Designing a minibinder against PhoB

The target was the phosphate regulon transcriptional regulatory protein PhoB: MGADDYITKPFSPRELVARLKAVLRRAGPTDGEAPIEVGGLLLDPISHRVTIDGKPAEMGPTEYRLLQFFMTHQERAYTRGQLLDQVWGGNVYVEERTVDVHIRRLRKALGDAYENLVQTVRGTGYRFSTKS

The starting binder was: SNLSPAQRAFLRRTLRMLRAMHNRMLDVMDRKFDAIAAAGGKGPENGSDNENEPDPEKLSKKAAARRLDAIEEAIEMVSRALQ

Here is the predicted structure of the unmutated complex.
């Protein structure tokens, strides 16, 4: 039996996640937190909603968590490894370039008005900043 | 622990498969971003929205992003369980 048979047979990542949830029986705790706002960018941890100037901003779940981390840890540069540890968790074994893909997605979701809040720090990683 | 040896072995095999799938999807996402940038942001929403499409290069950018998200969620769940 080869890995290709396993991978190509019933391939559906959503179905795999559902089956894993049933097997693992994990439920994350929910903490109530106040909304976080930077200019017109608002993140509401209770509803998991992001709005820009009062209008909904759609993003993936990883982009939401990445944004939440940045908005609560502003003005500090983080390496890709630090962001993996803080946003994906210390035991999630993905390539560090995973961060770069999700930063690009986050910037796109923030749009022209707010993408510049997520800054590349050459030689280090990324920073969320209201300063130029 | 709550895991039998057989369950643990299964989760480790699943994790290896998921990481391979993940690396392919990172490459797919990079290529889709590069194609849009090369077209000046005017690229059409080409590709399949079928979540079960076996060739990830054929997925739309939105469907590829959803698959990447689902794979990362699965990796998180398996990794946490193997703690």
């Amino acid at each position: 039996m080869g890995a290709d048979d396993y991978i190509t047979k019933p391939f559906s990542p959503r179905e795999l996640v559902a089956r894993l949830k049933a097997v693992l029986r994990r439920a994350g705790p929910t903490d109530g937190e106040a909304p976080i706002e930077v200019g017109g960018l608002l993140l509401d941890p209770i509803s998991h909603r992001v709005t820009i100037d009062g209008k909904p901003a759609e993003m993936g779940p990883t982009e939401y968590r990445l944004l939440q981390f940045f908005m609560t840890h502003q003005e500090r540069a983080y390496t890709r490894g630090q962001l993996l540890d803080q946003v994906w968790g210390g035991n999630v074994y993905v390539e560090e370039r995973t961060v770069d893909v999700h930063i690009r997605r986050l910037r796109k979701a923030l749009g022209d008005a707010y993408e510049n809040l997520v800054q590349t720090v050459r030689g280090t990683g990324y920073r969320f900043s209201t300063k130029s | 622990s709550n895991l039998s040896p057989a369950q643990r072995a299964f989760l480790r095999r699943t994790l290896r498969m998921l990481r391979a799938m993940h690396n392919r999807m990172l490459d797919v996402m990079d290529r889709k971003f590069d194609a849009i940038a090369a077209a000046g942001g005017k690229g059409p929403e080409n590709g399949s929205d079928n979540e079960n499409e076996p060739d990830p290069e054929k997925l739309s950018k939105k469907a590829a992003a959803r698959r990447l998200d689902a794979i990362e969620e699965a990796i998180e769940m398996v990794s946490r369980a193997l703690q």

Every structure and binding outcome here came from prediction, and none was measured.

The first variant paired p.Leu18Ser with p.Ala70Leu. Leu18, in the binder's first helix, had rested against target Leu16, and Ala70, in its second, against target Pro13. This variant probably bound worse than the start, by prediction. It had no reliable placement on PhoB. Losing a hydrophobic contact or crowding the proline could each explain that.

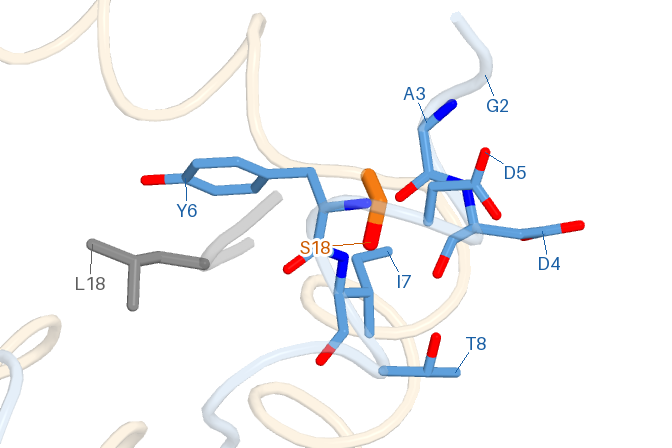
The p.Leu18Ser swap, overlaid on the earlier pose near target Gly2 through Thr8, with the old side chain gray, the new one orange and target residues blue. These views use one predicted model apiece and draw its polar contacts as dashes; only those that persist from model to model count as bonds in the text.

Next came p.Arg19Tyr with p.Met77Trp. Arg19, in the first helix, had lain against target Tyr93 and hydrogen-bonded to its backbone, while Met77, in the second, touched target Leu20, Lys21 and Leu24. Honestly, the pair looked like a step backward in the modelling. No dependable pose emerged; perhaps the hydrogen bond was missed, or tryptophan was too bulky.

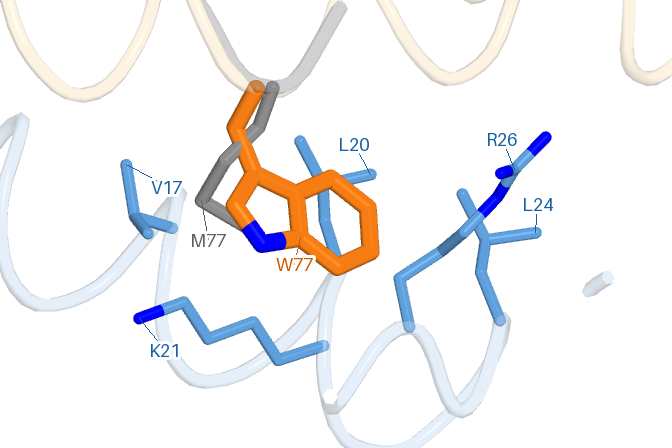
The p.Met77Trp swap among target Val17, Leu20, Lys21, Leu24 and Arg26.

The p.Gly43Glu swap changed a binder loop residue with no lasting target contact. Prediction placed it above the running best, and it was carried forward. The glutamate formed a salt bridge with target Lys108, and binder Met29 picked up target Arg105. An acid plausibly suited this basic patch.

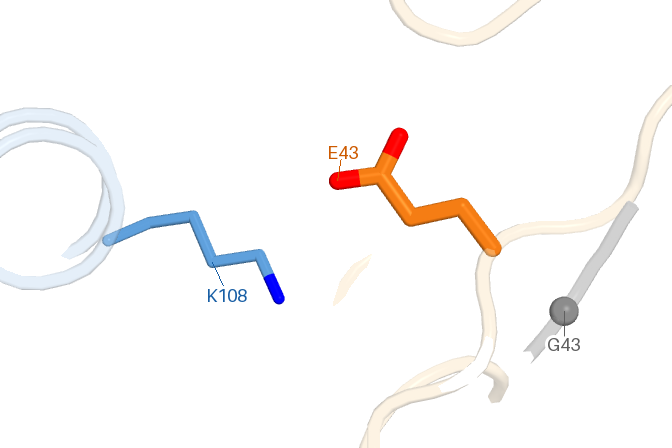
The p.Gly43Glu swap beside target Lys108.

In the second helix, p.Asp69Tyr replaced an aspartate that had made a salt bridge with target Arg105. The predicted outcome, against the running best, was a large loss. The complex could not be modelled with confidence, likely because a bulky, neutral ring had replaced a compact partner for arginine's charge.

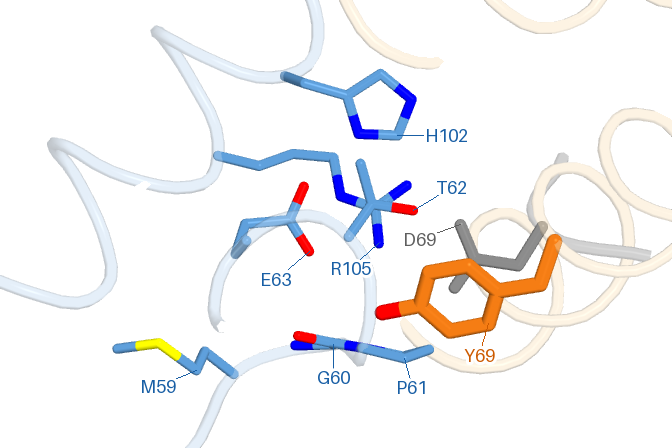
The p.Asp69Tyr swap, overlaid on the earlier pose near target Pro61, Glu63 and Arg105.

Next door, p.Leu68Gln altered a leucine that only grazed target Val101, His102 and Arg105. This variant was predicted to bind far worse. It found no convincing pose, and such faint contacts hardly explained why. The leucine may have helped hold the binder's own helices together.

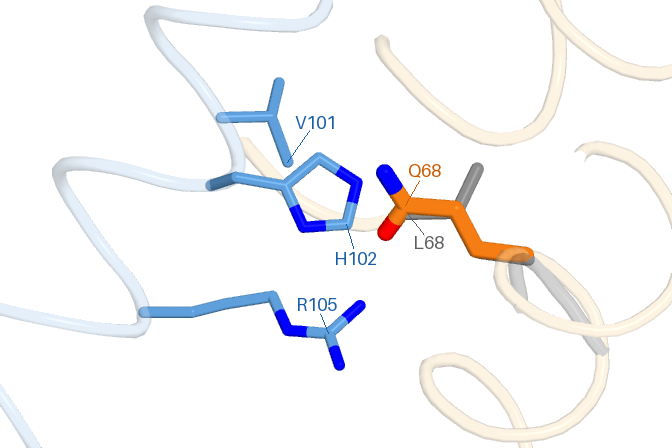
The p.Leu68Gln swap, overlaid on the earlier pose near target Val101, His102 and Arg105.

In the first helix, p.Leu15Lys came with p.Phe33Tyr. Leu15 had brushed target Tyr93, and Phe33 had lain across target Arg104, Arg105 and Lys108. The modelled pair looked like a step backward. Lys15 gained a hydrogen bond to the backbone of target Asn91, but Tyr33 let go of target Lys108, and binder Asp30 lost its salt bridge to target Arg104. Losses apparently outweighed gains, though neither swap could be blamed alone.

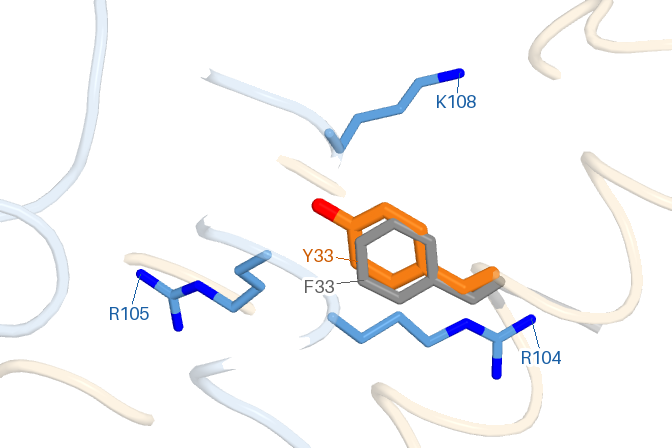
The p.Phe33Tyr swap with target Arg104, Arg105 and Lys108.

Then came p.Asn23Arg and p.Ala65Gly, one in each helix. Asn23 had hydrogen-bonded to target Arg97 through both backbone and side chain, while Ala65 scarcely reached target Arg105. The calculation put the pair above the running best, and both were kept. Arg23 retained the backbone bond and leaned on target Glu95, Gly65 stayed marginal, and binder Glu76 gained a salt bridge to target Arg65. Positive charge near the target's glutamate may have helped, but neither swap was tested separately.

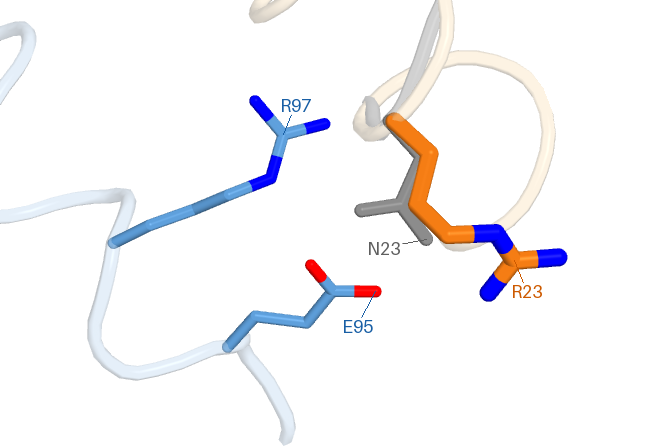
The p.Asn23Arg swap near target Glu95 and Arg97.

The single swap p.Phe33Leu removed the ring spanning target Arg104, Arg105 and Lys108. Compared with the running best, the computed outcome was a wash, and phenylalanine stayed. Leucine touched only Arg104, suggesting that the ring's wider reach added little.

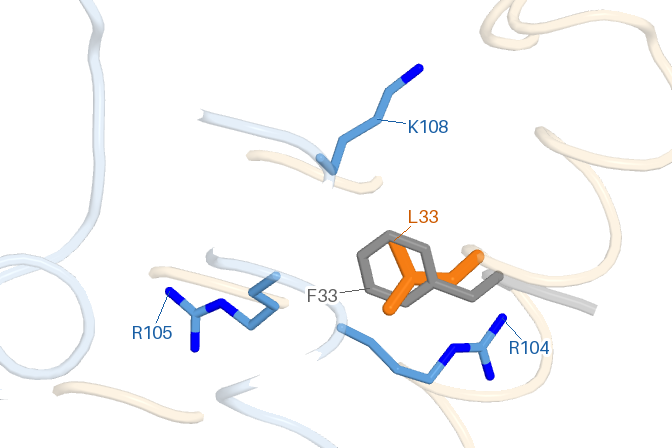
The p.Phe33Leu swap facing target Arg104, Arg105 and Lys108.

In the binder's loop, p.Glu51Asp shortened a side chain that had rested on target Arg14 and formed a salt bridge with it. The variant was expected to bind about equally, and was not kept. Aspartate made no persistent contact, so that bridge was probably worth little, as is common for exposed charge pairs.

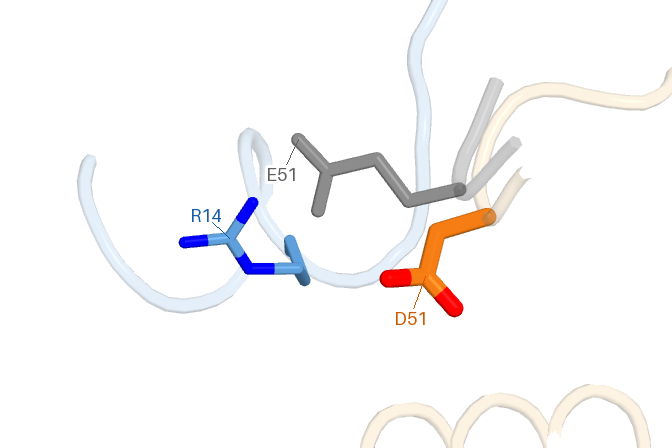
The p.Glu51Asp swap with target Arg14.

Another variant combined p.Arg23Tyr and p.Glu72Met. Arg23 had contacted target Glu95 and Arg97, and Glu72, in the second helix, had hydrogen-bonded to target Trp88 and His102. Honestly, the prediction looked like a long step backward. Tyr23 only skimmed its neighbours, and Met72 settled against target Val94 without either hydrogen bond. Those ring nitrogens probably favored a good acceptor, although the tyrosine may have shared the blame.

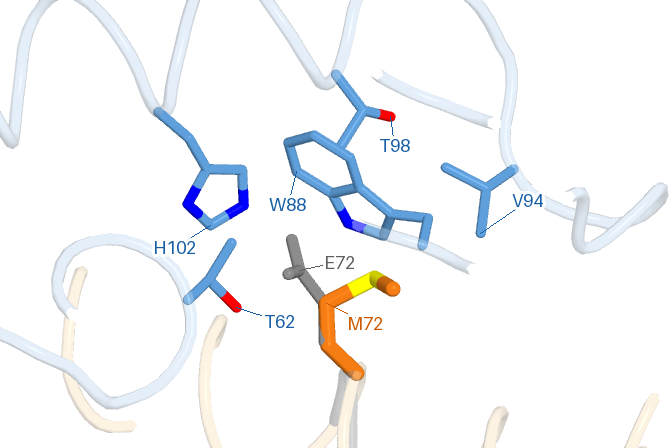
The p.Glu72Met swap among target Trp88, Val94 and His102.

With p.Leu26Trp, the change fell on a first-helix leucine nestled against target Arg97, Thr98 and Val101. Modelling ranked it far below the running best. No trustworthy pose remained, most likely because tryptophan could not fit where leucine had met the target's helix.

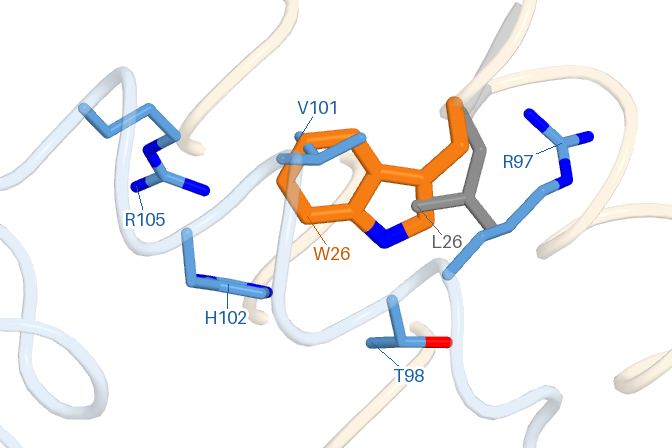
The p.Leu26Trp swap, overlaid on the earlier pose near target Arg97, Thr98 and Val101.

In the second helix, p.Lys61Tyr replaced a lysine that just reached target Lys108. The predicted outcome was a gain, making this the running best. Tyr61 lay against that target lysine, and binder Glu43 now did too, while binder Phe33 lost touch with it. The swap plausibly removed a repulsion and gave the target lysine's hydrocarbon stem a ring to rest on.

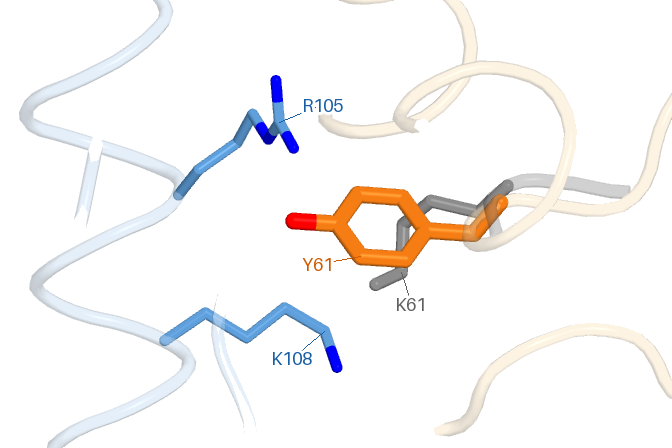
The p.Lys61Tyr swap near target Arg105 and Lys108.

Then p.Phe33Leu returned alongside p.Met17Leu, also in the first helix. Phe33 by now touched target Arg104 and Arg105, and Met17 grazed target Leu16. This variant probably bound better, by prediction, and both swaps were carried forward. Leu33 kept target Arg104, Leu17 brushed target Pro10, and binder Ser79 gained a hydrogen bond to the backbone of target Tyr93. The earlier tie for p.Phe33Leu hinted at a role for position 17, but the background had since changed, leaving the credit uncertain.

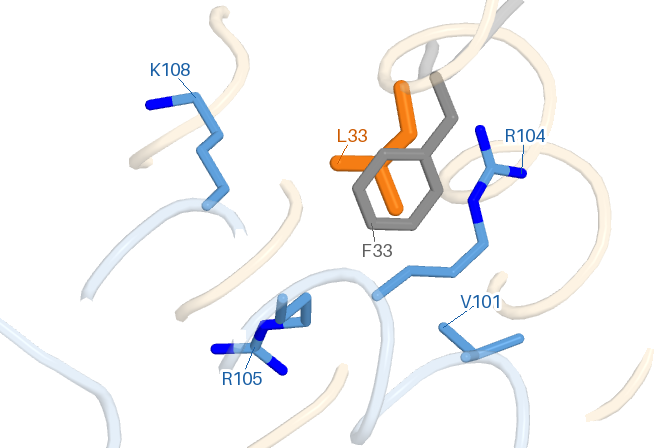
The p.Phe33Leu swap with target Val101, Arg104, Arg105 and Lys108.

The p.Leu17Tyr swap put a ring where leucine had lightly touched target Pro10. Honestly, it looked like a wash in the models, so leucine stayed. Tyrosine made the same glancing contact, which suggested room to spare and little to grip.

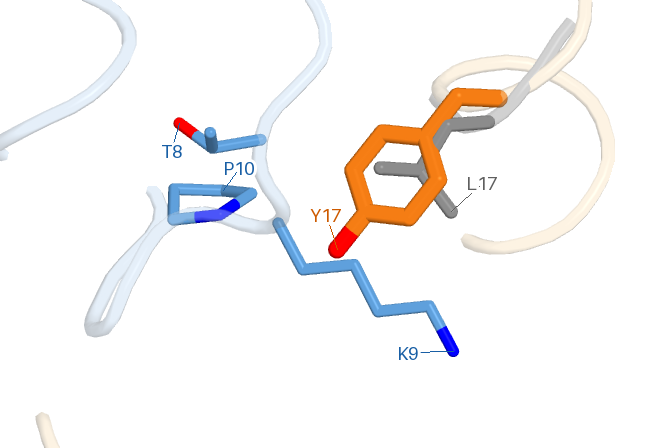
The p.Leu17Tyr swap near target Thr8, Lys9 and Pro10.

Along the same helix, p.Leu15Tyr accompanied p.His22Glu. Leu15 had been resting on target Tyr93, and His22 on target Val94 and Thr98. Prediction placed the pair far below the running best. Both new residues made only faint contacts, and binder Glu72 lost its hydrogen bond to target Trp88. Burying an acid near the valine may have been costly, though the tyrosine's share was unknown.

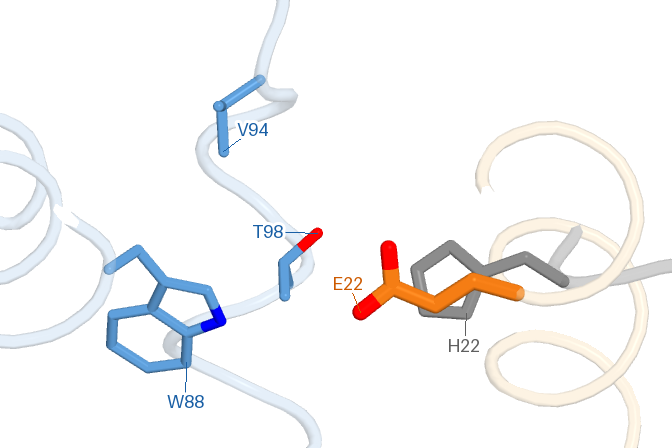
The p.His22Glu swap among target Trp88, Val94 and Thr98.

Farther along, p.Asp34Gln changed an aspartate that had formed a salt bridge with target Arg104. Against the running best, the computed outcome was a loss. Glutamine hardly engaged the arginine, so the negative charge seemed to be what counted.

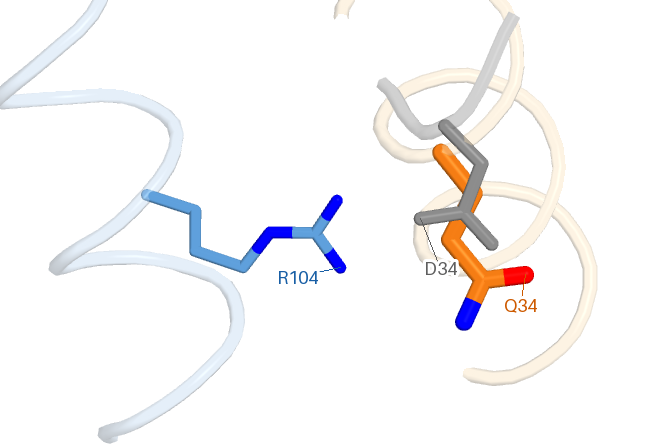
The p.Asp34Gln swap beside target Arg104.

The best design overall carried p.Met17Leu, p.Asn23Arg, p.Phe33Leu, p.Gly43Glu, p.Lys61Tyr and p.Ala65Gly. It had a confidently modelled interface and was predicted to bind far better than the start.

Its sequence was: SNLSPAQRAFLRRTLRLLRAMHRRMLDVMDRKLDAIAAAGGKEPENGSDNENEPDPEKLSYKAAGRRLDAIEEAIEMVSRALQ

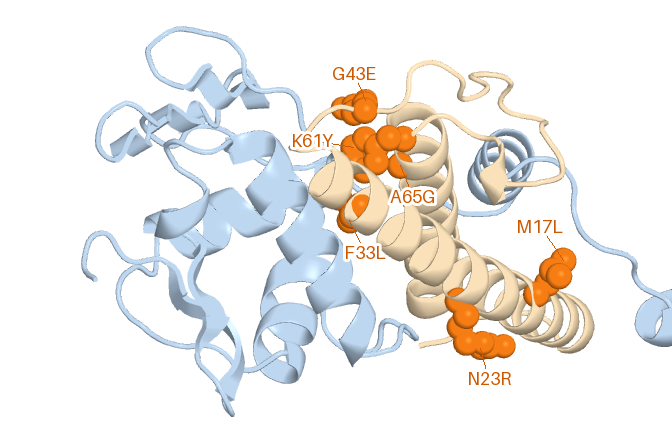
The whole final complex, with PhoB pale blue, the binder pale orange and side chains that differ from the start as orange spheres.

So what did PhoB want? The predictions favored acids facing its basic helix: binder Asp34 at target Arg104, Asp69 at target Arg105 and Glu43 at target Lys108, with tyrosine rather than lysine at binder position 61. They also favored leucine at binder positions 26 and 68. Each of those preferences rested on a single swap.

Paired swaps gave softer support for binder Leu18 and Met77 on the hydrophobic stretch from target Leu16 to Leu24, for binder Arg19, His22 and Arg23 along target Tyr93 to Thr98, and for binder Glu72 as hydrogen-bond partner to target Trp88 and His102. Binder positions 17, 33 and 51 tolerated some variation. Above all, the predictions argued against neutralizing binder Asp34 or Asp69, making Leu68 polar, or forcing a large ring into the place of Leu26.